A leucine at the very end of the target chain was the most distinctive residue of this site, offering both a hydrophobic side chain and a terminal backbone for hydrogen bonding. The target was a putative pterin-4-alpha-carbinolamine dehydratase from an unclassified Methyloversatilis, and the binder was an antibody Fv. Every structure and every verdict on binding here came from computation, not measurement.

Target sequence: MDAHELAQQHCTPQKGAHKRLTGDTLTTHLRSVPGWIEMDNHISKDFQFADYAQVVEFVNQVAALAAAEDHHPDIMFGFNRVRVVFTTHSVRGVSINDLICAARIEAMRNL

Starting design: VH: QVQLVQSGAEVKKPGASVKVSCKAFGYTSTFSYMHWVRQAPGQGLEWVGWINLSSGNTNYAQKFQGRVTMTRDTSISTAYMELSRLRSDDTAVYYCARLQLSGTLELIWGQGTMVTVSS VL: DIQMTQSPSSVSASVGDRVTIACRASESINTDLNWYQQRPGKAPQLLIYAASVLQSGVPSRFSGSGSGTDFTLTINSLQPEDFATYYCQQSRSRTRTFGGGTKLEIK

Here is the predicted structure of the unmutated complex.
């Protein structure tokens, strides 16, 4: 599934280990969301900004998107950078919801 | 179905101001930006700026800094672009554009507003 | 503001031809580059975002590539509806900028 197909989807409840993405399937989806990396059953990306006002604006946009999808990241931010981290606890790893939200963030920030 | 509908054509004299409106229909949230893009007759596209519809924060192209003001009224789902101290080279079609993330991902454009500046 | 330089400014081509349009950024924009198509008398339409991601309804004969400063739009097997003006636009900076455009005309 490419980045556009991911970005068009909405998050749905993911239950059970068969919904966990691993191996070649996970690797293929990550190539569709450049800059997102998997580590320890989480996916994350770092974003850089010129100042803290831009950081706060981006954080609020990510939070609003997460609220709308009912799928929430951990967000860490400082003066000029933001890290966004997704995982799906119900599958104890990465699910399609994590990739959907990553793809929607990429569409949002480019358009 | 989402749609952006702009105010009608304007004719202005040099030195005046113009305020173009863009009303959004069918959107369920305000977390996207409203972009403004203009195109002089026979010329290319020129990005004017954007406004964050939820916060009201703006960013303008350097060329327009100090002459453009973008605002919005969330109660009527309408964004505005005001350009002051008009000159003849501001004659252009002005478009608003906004991303839709609900349903099919799509960048939606208004129909355009012709602004003519002539002596 | 990041300057975007588009080349050529115009191109004449025939139906069935392969056409390539170049876009160069004044500094690295990673893959934060969009392409738009504008037919005469119409608003622009998004063709490609993030350098290579095709918008819904865009035929597979269109492709985008590049990263950093150099980007290309390719149209394979040109069709009559493809005669339009094409614009690149960077989305790296909050202050977006368009390229100057490339007019694609029928030969």
């Amino acid at each position: 599934m490419d980045a556009h197909e991911l970005a068009q989807q909405h998050c749905t409840p993911q239950k059970g280990a068969h919904k966990r993405l691993t191996g070649d399937t996970l690797t293929t989806h990550l190539r569709s969301v450049p800059g997102w990396i998997e580590m320890d059953n989480h996916i994350s990306k770092d974003f850089q900004f010129a100042d803290y006002a831009q950081v706060v604006e981006f954080v609020n946009q990510v939070a609003a998107l997460a609220a709308a999808e009912d799928h929430h990241p951990d967000i860490m931010f400082g003066f000029n950078r933001v890290r966004v981290v997704f995982t799906t606890h119900s599958v104890r790893g990465v699910s399609i919801n994590d990739l959907i939200c990553a793809a929607r963030i990429e569409a949002m920030r480019n358009l | 179905q989402v749609q952006l509908v702009q105010s009608g054509a304007e004719v202005k004299k040099p030195g005046a101001s113009v305020k173009v409106s863009c009303k959004a229909f069918g959107y369920t949230s305000t977390f996207s930006y409203m972009h403004w893009v203009r195109q002089a007759p026979g010329q290319g596209l020129e990005w004017v700026g954007w406004i964050n519809l939820s916060s009201g924060n703006t960013n303008y192209a350097q060329k327009f800094q100090g002459r453009v003001t973008m605002t919005r009224d969330t109660s009527i789902s309408t964004a505005y672009m005001e350009l002051s101290r008009l000159r003849s080279d501001d004659t252009a079609v002005y478009y608003c554009a906004r991303l839709q993330l609900s349903g099919t991902l799509e960048l939606i454009w208004g129909q355009g507003t012709m602004v003519t500046v002539s002596s | 503001d990041i300057q975007m330089t588009q080349s050529p400014s115009s191109v004449s081509a025939s139906v069935g031809d392969r056409v390539t349009i170049a876009c160069r950024a004044s500094e690295s924009i990673n893959t934060d580059l969009n392409w738009y198509q504008q037919r005469p008398g119409k608003a622009p339409q998004l063709l490609i975002y993030a350098a290579s991601v095709l918008q819904s309804g865009v035929p597979s004969r269109f492709s985008g590539s590049g990263s950093g400063t150099d980007f290309t739009l390719t149209i394979n097997s040109l069709q009559p509806e493809d005669f339009a003006t094409y614009y690149c636009q960077q989305s790296r900076s909050r202050t977006r900028t368009f390229g100057g455009g490339t007019k694609l005309e029928i030969k």

Numbering runs sequentially along each chain, not by an antibody scheme. Binder residues are marked VH or VL, and unmarked residues are the target's.

In the starting model, VH Leu99, VL Leu46 and VL Tyr49 surrounded the terminal Leu111, while VH His35 hydrogen-bonded to its backbone. VL Asn34 and VL Ser91 bonded to Asn110, and VL Asp32 paired with Arg109. Elsewhere, Glu57 met VH Tyr33, VH Trp50, VH Asn52 and VL Arg94, and CDR-L2 lay against Ala3 and His4. Each variant was made from, and compared with, the best design so far, called the baseline.

The first variant combined VH Trp50Lys with VL Ser91Gln, and predicted affinity fell steeply. The tryptophan had rested against Glu57, and the serine had hydrogen-bonded to Asn110. Lysine could in principle pair with glutamate, but the model found no reliable placement for this Fv, so neither the new contacts nor each mutation's share of the loss could be established.

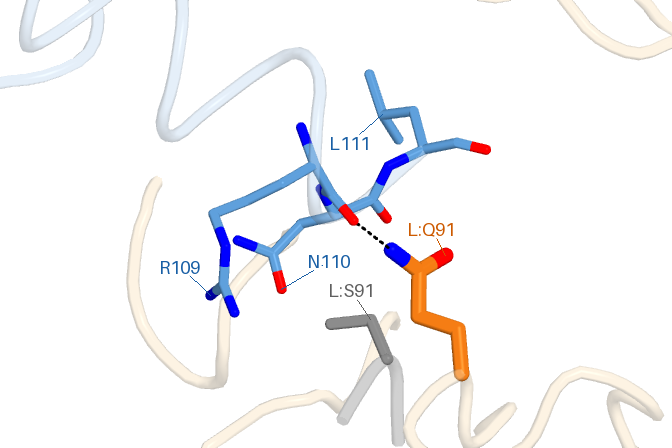
VL Ser91Gln is shown near Arg109, Asn110 and Leu111, with the old side chain gray, the new one orange and target residues blue. The close-ups each come from a single predicted structure, whose polar contacts are dashed; the description keeps to bonds found in a majority of the models.

VL Val53Thr with VL Arg94Phe was computed to be favorable. Threonine kept the valine's contacts with Ala3 and His4. In CDR-L3, phenylalanine gave up the salt bridge to Glu57 but lay against Phe49, Gln54 and Glu57, suggesting that an aromatic face suited this patch better than a charge. VH Asn57 also gained a hydrogen bond to Glu57 and VL Tyr49 reached His4, although VL Asp32 came near the like-charged Glu106. Both mutations entered the baseline.

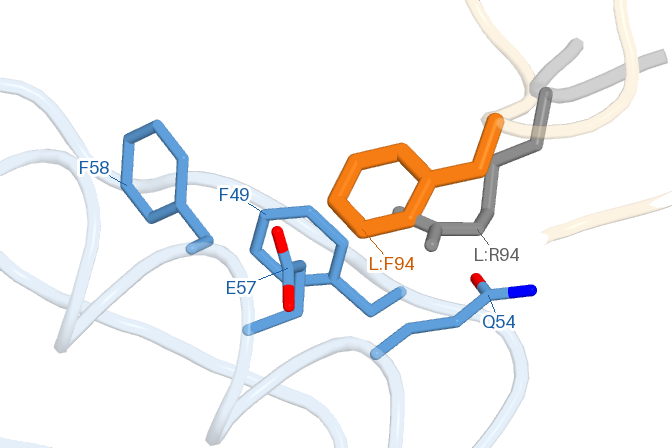
VL Arg94Phe is shown with Phe49, Gln54, Glu57 and Phe58.

With VH His35Gly and VL Ala50Trp, the Fv was far less likely to bind, by the model. No dependable pose emerged. Glycine could not supply the histidine's hydrogen bond to the Leu111 backbone, and tryptophan may have been too large where alanine had only grazed Asn110.

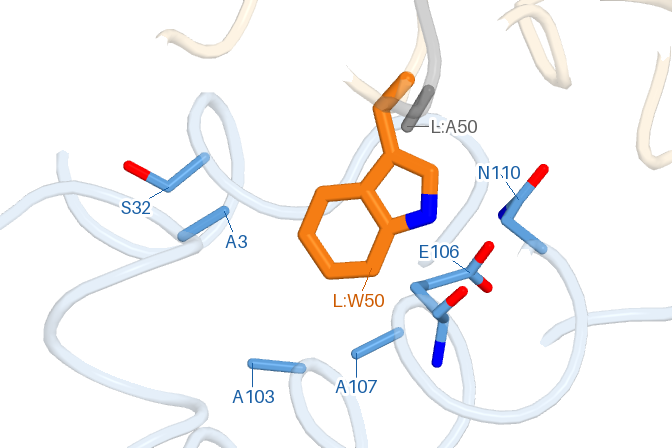
VL Ala50Trp is overlaid on the earlier design's pose, near Glu106, Ala107 and Asn110.

Pairing VH Tyr33Trp with VL Arg96Phe lowered predicted affinity sharply. The tyrosine had hydrogen-bonded to Glu57 and Gln61, and the arginine to the backbone of Arg109. The variant could not be placed with confidence, so crowding by the larger indole and loss of the arginine's hydrogen bond remained only possible causes.

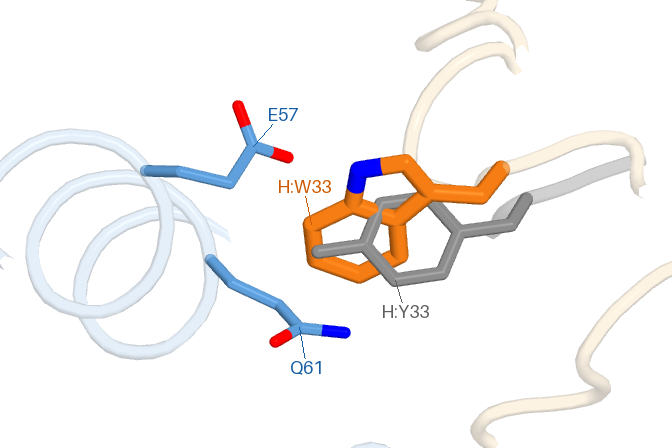
VH Tyr33Trp is overlaid on the earlier design's pose, beside Glu57 and Gln61.

VH Trp50Tyr and VL Asp32Glu together were computed to be strongly unfavorable. The smaller ring in CDR-H2 scarcely reached Glu57. In CDR-L1, glutamate kept the salt bridge to Arg109 and was no longer close to Glu106. That looked harmless, making the lost tryptophan packing the likelier cause, though the mutations were not tested apart.

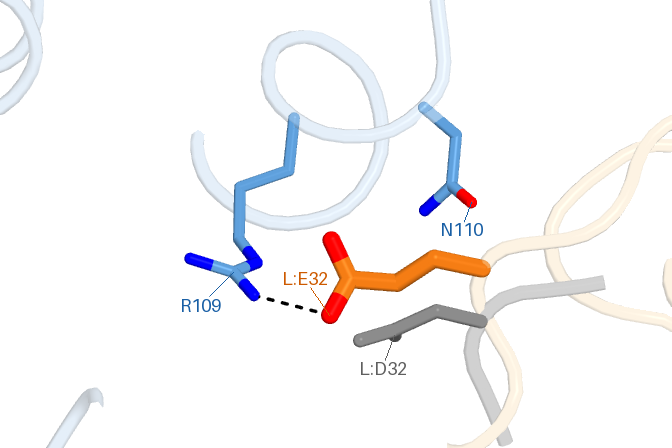
VL Asp32Glu is shown beside Arg109 and Asn110.

In CDR-H3, VH Leu101Tyr and VH Leu105Asn brought a large fall in predicted affinity. The first leucine had contacted Arg104 and Met108, whereas tyrosine lay against Leu65. The second had covered His4, Ala7 and Ala107, whereas asparagine hydrogen-bonded to Arg104. VL Tyr49 also lost Leu111. New contacts from VL Ser56 to His4 and from VL Arg96 to the Leu111 backbone apparently could not repay the lost nonpolar packing.

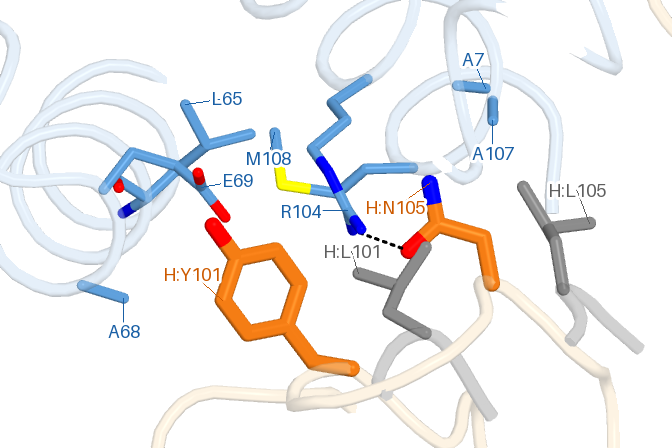
VH Leu101Tyr and VH Leu105Asn are shown among Ala7, Leu65, Arg104, Ala107 and Met108.

The variant carrying VL Leu54Phe and VL Phe94Leu was much less likely to bind, by the model. VL position 54 only brushed His4 with either side chain. Leucine at VL 94 kept Gln54 but lost Phe49 and Glu57, which suggested that hydrophobicity alone could not replace the broad, flat ring.

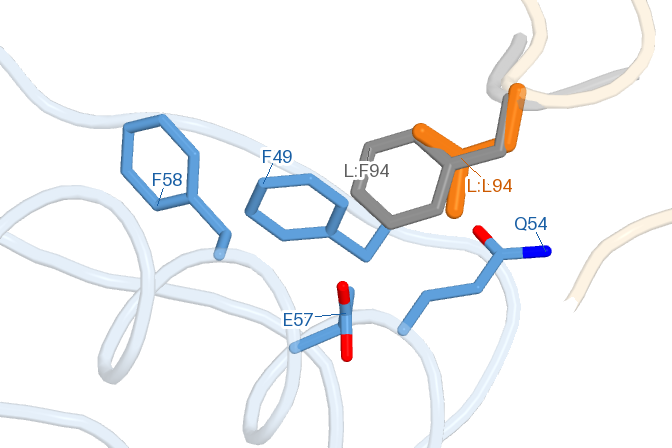
VL Phe94Leu is shown with Phe49, Gln54, Glu57 and Phe58.

Combining VL Gln55Glu with the reversion VL Phe94Arg sent predicted affinity far down. The glutamine had made little contact with His4, while the phenylalanine had covered Phe49, Gln54 and Glu57. Losing the ring was a plausible cause, but without a trustworthy pose an effect of the added acid could not be excluded.

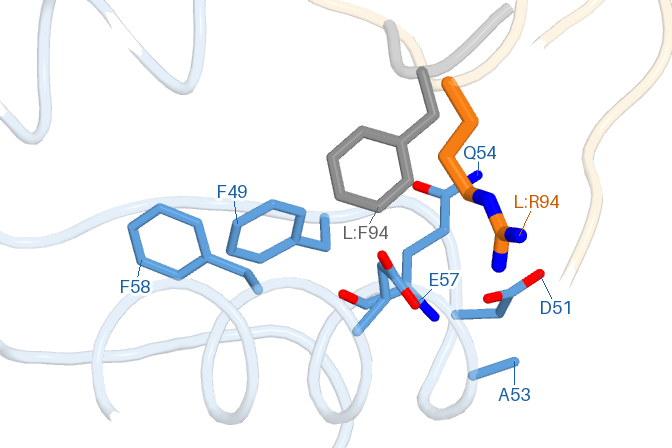
VL Phe94Arg is overlaid on the earlier design's pose, near Phe49, Asp51, Gln54 and Glu57.

The same reversion, VL Phe94Arg, with VH Leu105Ile was computed to be unfavorable. Isoleucine left His4 but added Gln8 and Arg104, including a hydrogen bond from its backbone to Gln8. Arginine recovered the Glu57 salt bridge and lost Phe49. Hydrogen bonds from VH Asn57 to Glu57 and from VL Ser56 to Gln8 disappeared, so the restored charge pair seemed insufficient compensation.

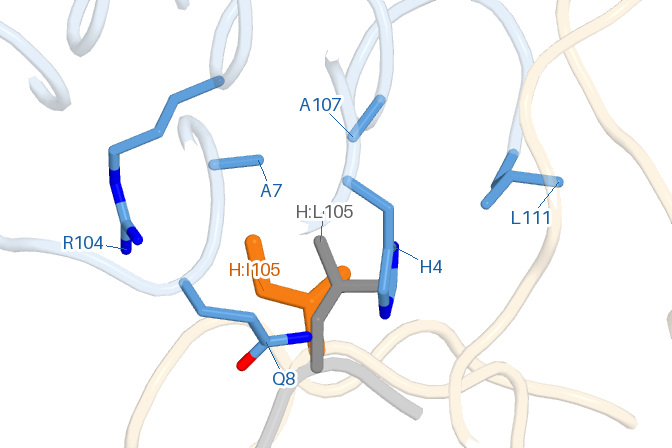
VH Leu105Ile is shown among His4, Ala7, Gln8, Arg104 and Ala107.

In CDR-H1, VH Phe31Asn and VH Tyr33Leu raised predicted affinity. Asparagine sat against Ala64 as phenylalanine had, while leucine gave up the tyrosine's hydrogen bonds and hardly reached Glu57 or Gln61. The contacts did not explain the gain, but those bonds were evidently dispensable in this combination. Both mutations were carried into the baseline.

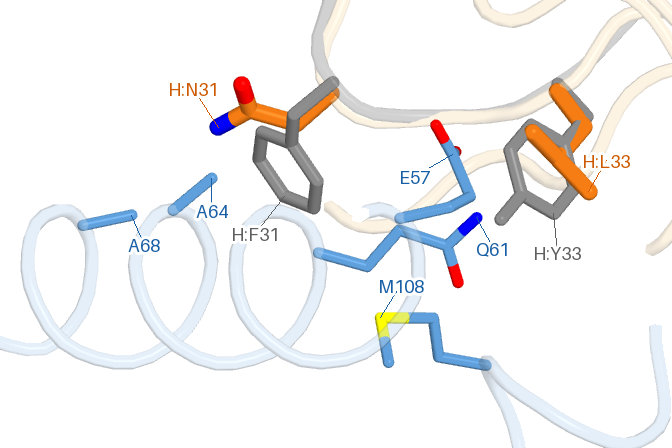
VH Phe31Asn and VH Tyr33Leu are shown with Glu57, Gln61 and Ala64.

VL Ser56Gly with VL Ser91Gln made binding far less likely, by the model, and left the pose uncertain. VL Ser56 had hydrogen-bonded to His4 and Gln8, and VL Ser91 to Asn110. Glycine removed a hydroxyl, while glutamine, though polar, may have been too long for a place so close to Asn110.

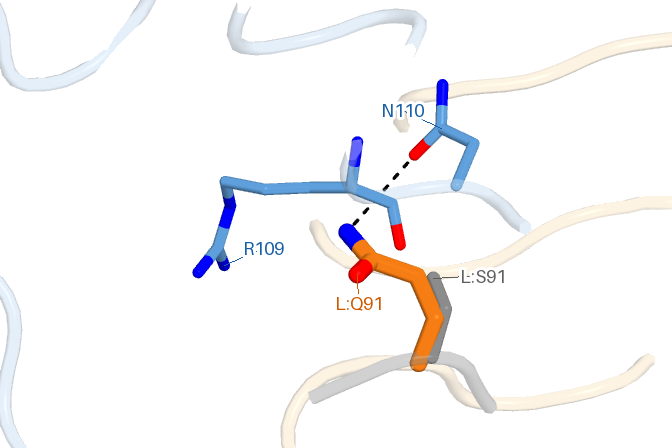
VL Ser91Gln is shown beside Arg109 and Asn110.

For VH His35Gln plus VL Ser91Phe, the computed effect was strongly unfavorable. Both original residues had bonded to the target's tail, histidine at the Leu111 backbone and serine at Asn110. The model settled on no convincing arrangement. Glutamine may not have matched the histidine's geometry, and phenylalanine brought bulk without a hydrogen-bonding group.

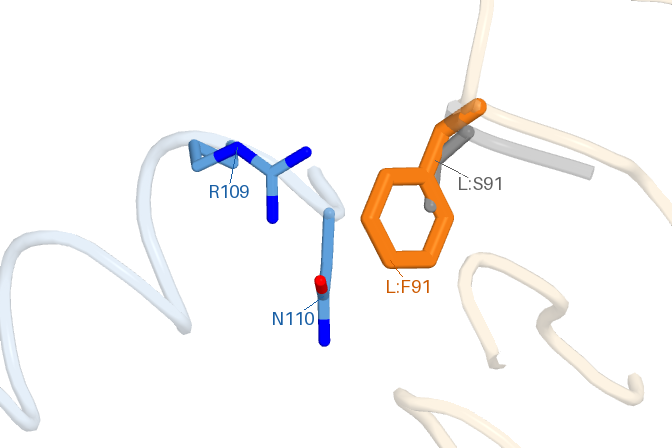
VL Ser91Phe is shown next to Arg109 and Asn110.

When VL Ala50His accompanied VL Phe94Thr, predicted affinity dropped a long way. The new contacts could not be modelled reliably. Threonine was probably too short to span the patch from Phe49 to Glu57, and histidine, like tryptophan earlier, put a ring where alanine had sat at the edge of Asn110. Either could have contributed.

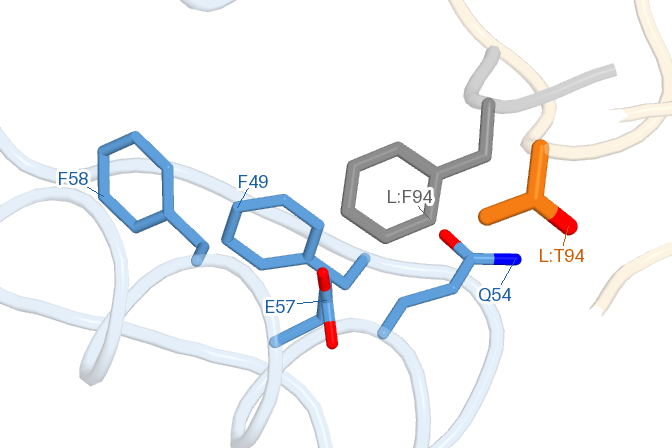
VL Phe94Thr is shown with Phe49, Gln54, Glu57 and Phe58.

VH Leu101Ile and VH Leu105Ile left the Fv much less likely to bind, by the model. The backbone at VH 101 still bonded to Arg104. At VH 105, isoleucine kept Ala7 and Ala107 and gained Arg104, but lost His4 and the backbone bond to Gln8. These modest shifts hardly explained so large a loss; branching nearer the backbone may have suited the loop poorly.

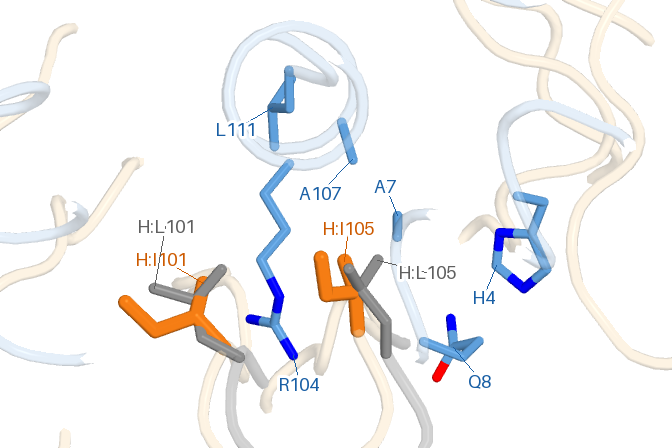
VH Leu101Ile and VH Leu105Ile are shown among His4, Ala7, Gln8, Arg104 and Ala107.

VH Ser102Asp and VH Thr104Glu, also in CDR-H3, were computed to be favorable. Aspartate just reached His10, where serine had made no stable contact, and glutamate skimmed Gln8 as threonine had. Packing was lost between VH Asn52 and Glu57 and between VH Leu105 and Ala107. Direct contacts gave no clear reason for the gain, although a more acidic loop may have complemented nearby Arg104. The baseline took on both mutations.

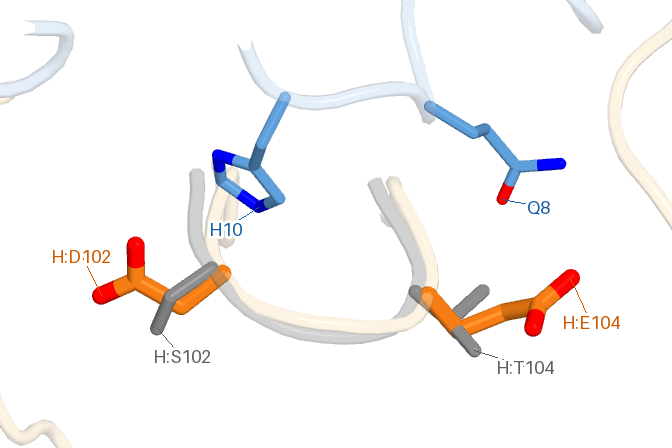
VH Ser102Asp and VH Thr104Glu are shown with Gln8 and His10.

With VL Thr53Tyr and VL Leu54Ser in CDR-L2, predicted affinity fell. Tyrosine kept Ala3 but left His4, reaching Pro34 and hydrogen-bonding to the Ser32 backbone. VL position 54 remained peripheral, and VH Leu105 exchanged packing against Gln8 for Ala107. The longer reach may have been worth less than a compact fit beside His4.

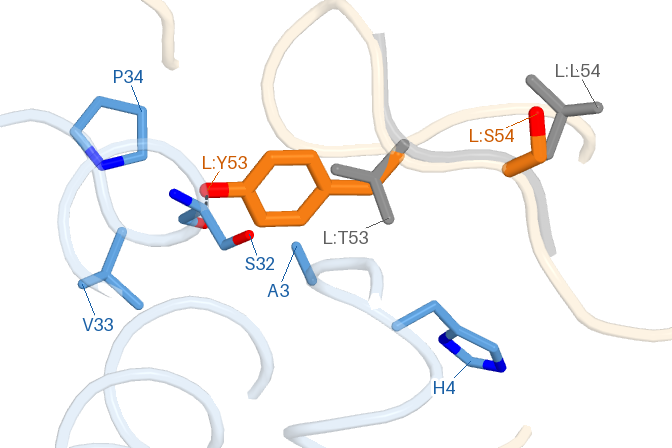
VL Thr53Tyr and VL Leu54Ser are shown with Ala3, His4, Ser32 and Pro34.

The pair VH Asn31Gln and VL Arg96Gly was computed to be highly unfavorable. Glutamine retained Ala64 and added a bond from its backbone to Gln61, but glycine lost the arginine's bond to the Arg109 backbone. VH His35 also let go of Leu111, and VH Asn57 of Glu57, although VH Asn52 regained packing there. A loosened hold on the target's tail seemed the likeliest explanation.

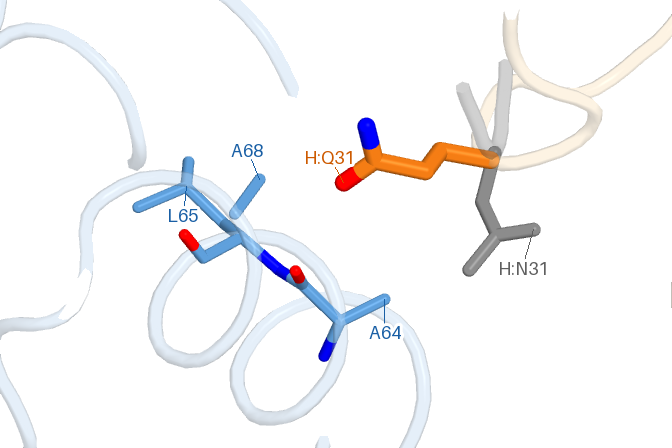
VH Asn31Gln is shown near Ala64, Leu65 and Ala68.

VL Ser91Ala together with VL Phe94Arg greatly reduced predicted affinity. Alanine still touched Asn110 but lacked the hydroxyl to bond with it. Arginine contacted only Gln54, with no salt bridge, where phenylalanine had also covered Phe49, Glu57 and Phe58. Both losses plausibly mattered.

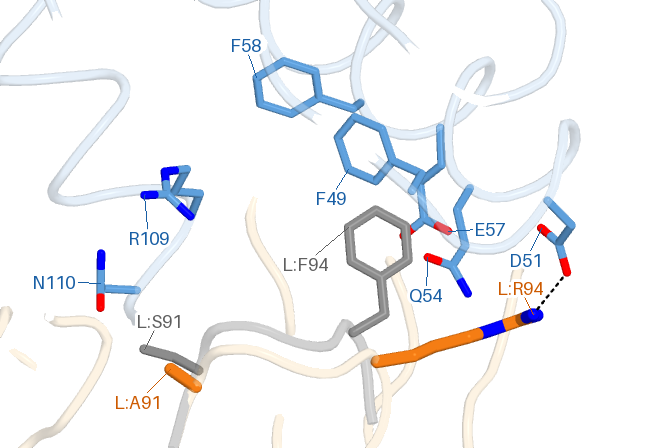
VL Ser91Ala and VL Phe94Arg are shown with Phe49, Gln54, Glu57, Phe58 and Asn110.

The best design overall carried VH Phe31Asn, VH Tyr33Leu, VH Ser102Asp, VH Thr104Glu, VL Val53Thr and VL Arg94Phe. Its interface was confidently predicted, and by the model it was far more likely to bind than the start.

Final design: VH: QVQLVQSGAEVKKPGASVKVSCKAFGYTSTNSLMHWVRQAPGQGLEWVGWINLSSGNTNYAQKFQGRVTMTRDTSISTAYMELSRLRSDDTAVYYCARLQLDGELELIWGQGTMVTVSS VL: DIQMTQSPSSVSASVGDRVTIACRASESINTDLNWYQQRPGKAPQLLIYAASTLQSGVPSRFSGSGSGTDFTLTINSLQPEDFATYYCQQSRSFTRTFGGGTKLEIK

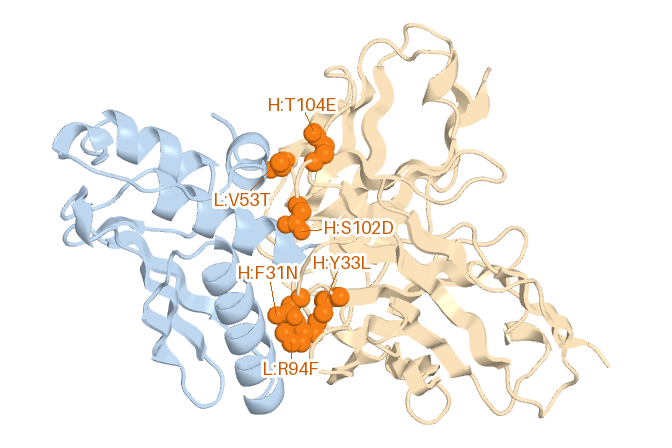
The whole final complex is shown with the target pale blue, the binder pale orange and the side chains that differ from the start as orange spheres.

Because mutations always came in pairs, the preferences at single positions remained inferences. The predictions favored a binder that enclosed the target's tail, with nonpolar side chains at VH Leu99, VL Leu46 and VL Tyr49 around Leu111. Hydrogen bonds from VH His35, VL Asn34 and VL Arg96 held the tail's backbone, the small hydroxyl side chain of VL Ser91 met Asn110, and an acid at VL 32 paired with Arg109.

Around Glu57, the predictions favored broad aromatic surfaces at VL Phe94 and VH Trp50, supported by neutral hydrogen bonds from VH Asn52 and VH Asn57. Toward Arg104 and the N-terminal helix, they favored leucines at VH 101 and VH 105, a compact residue at VL 53 and serine at VL 56. Lightly engaged positions offered room for change, with smaller side chains at VH 31 and VH 33 and acids at VH 102 and VH 104 each preferred as a pair.

The changes to avoid, on these predictions, were added bulk at VL 50 or VL 91, removal of the tail's hydrogen-bond partners, and exchange of the VL 94 ring for arginine, leucine or threonine. Even conservative swaps, such as tyrosine at VH 50 or isoleucine at VH 101 and VH 105, appeared only in variants computed to be unfavorable.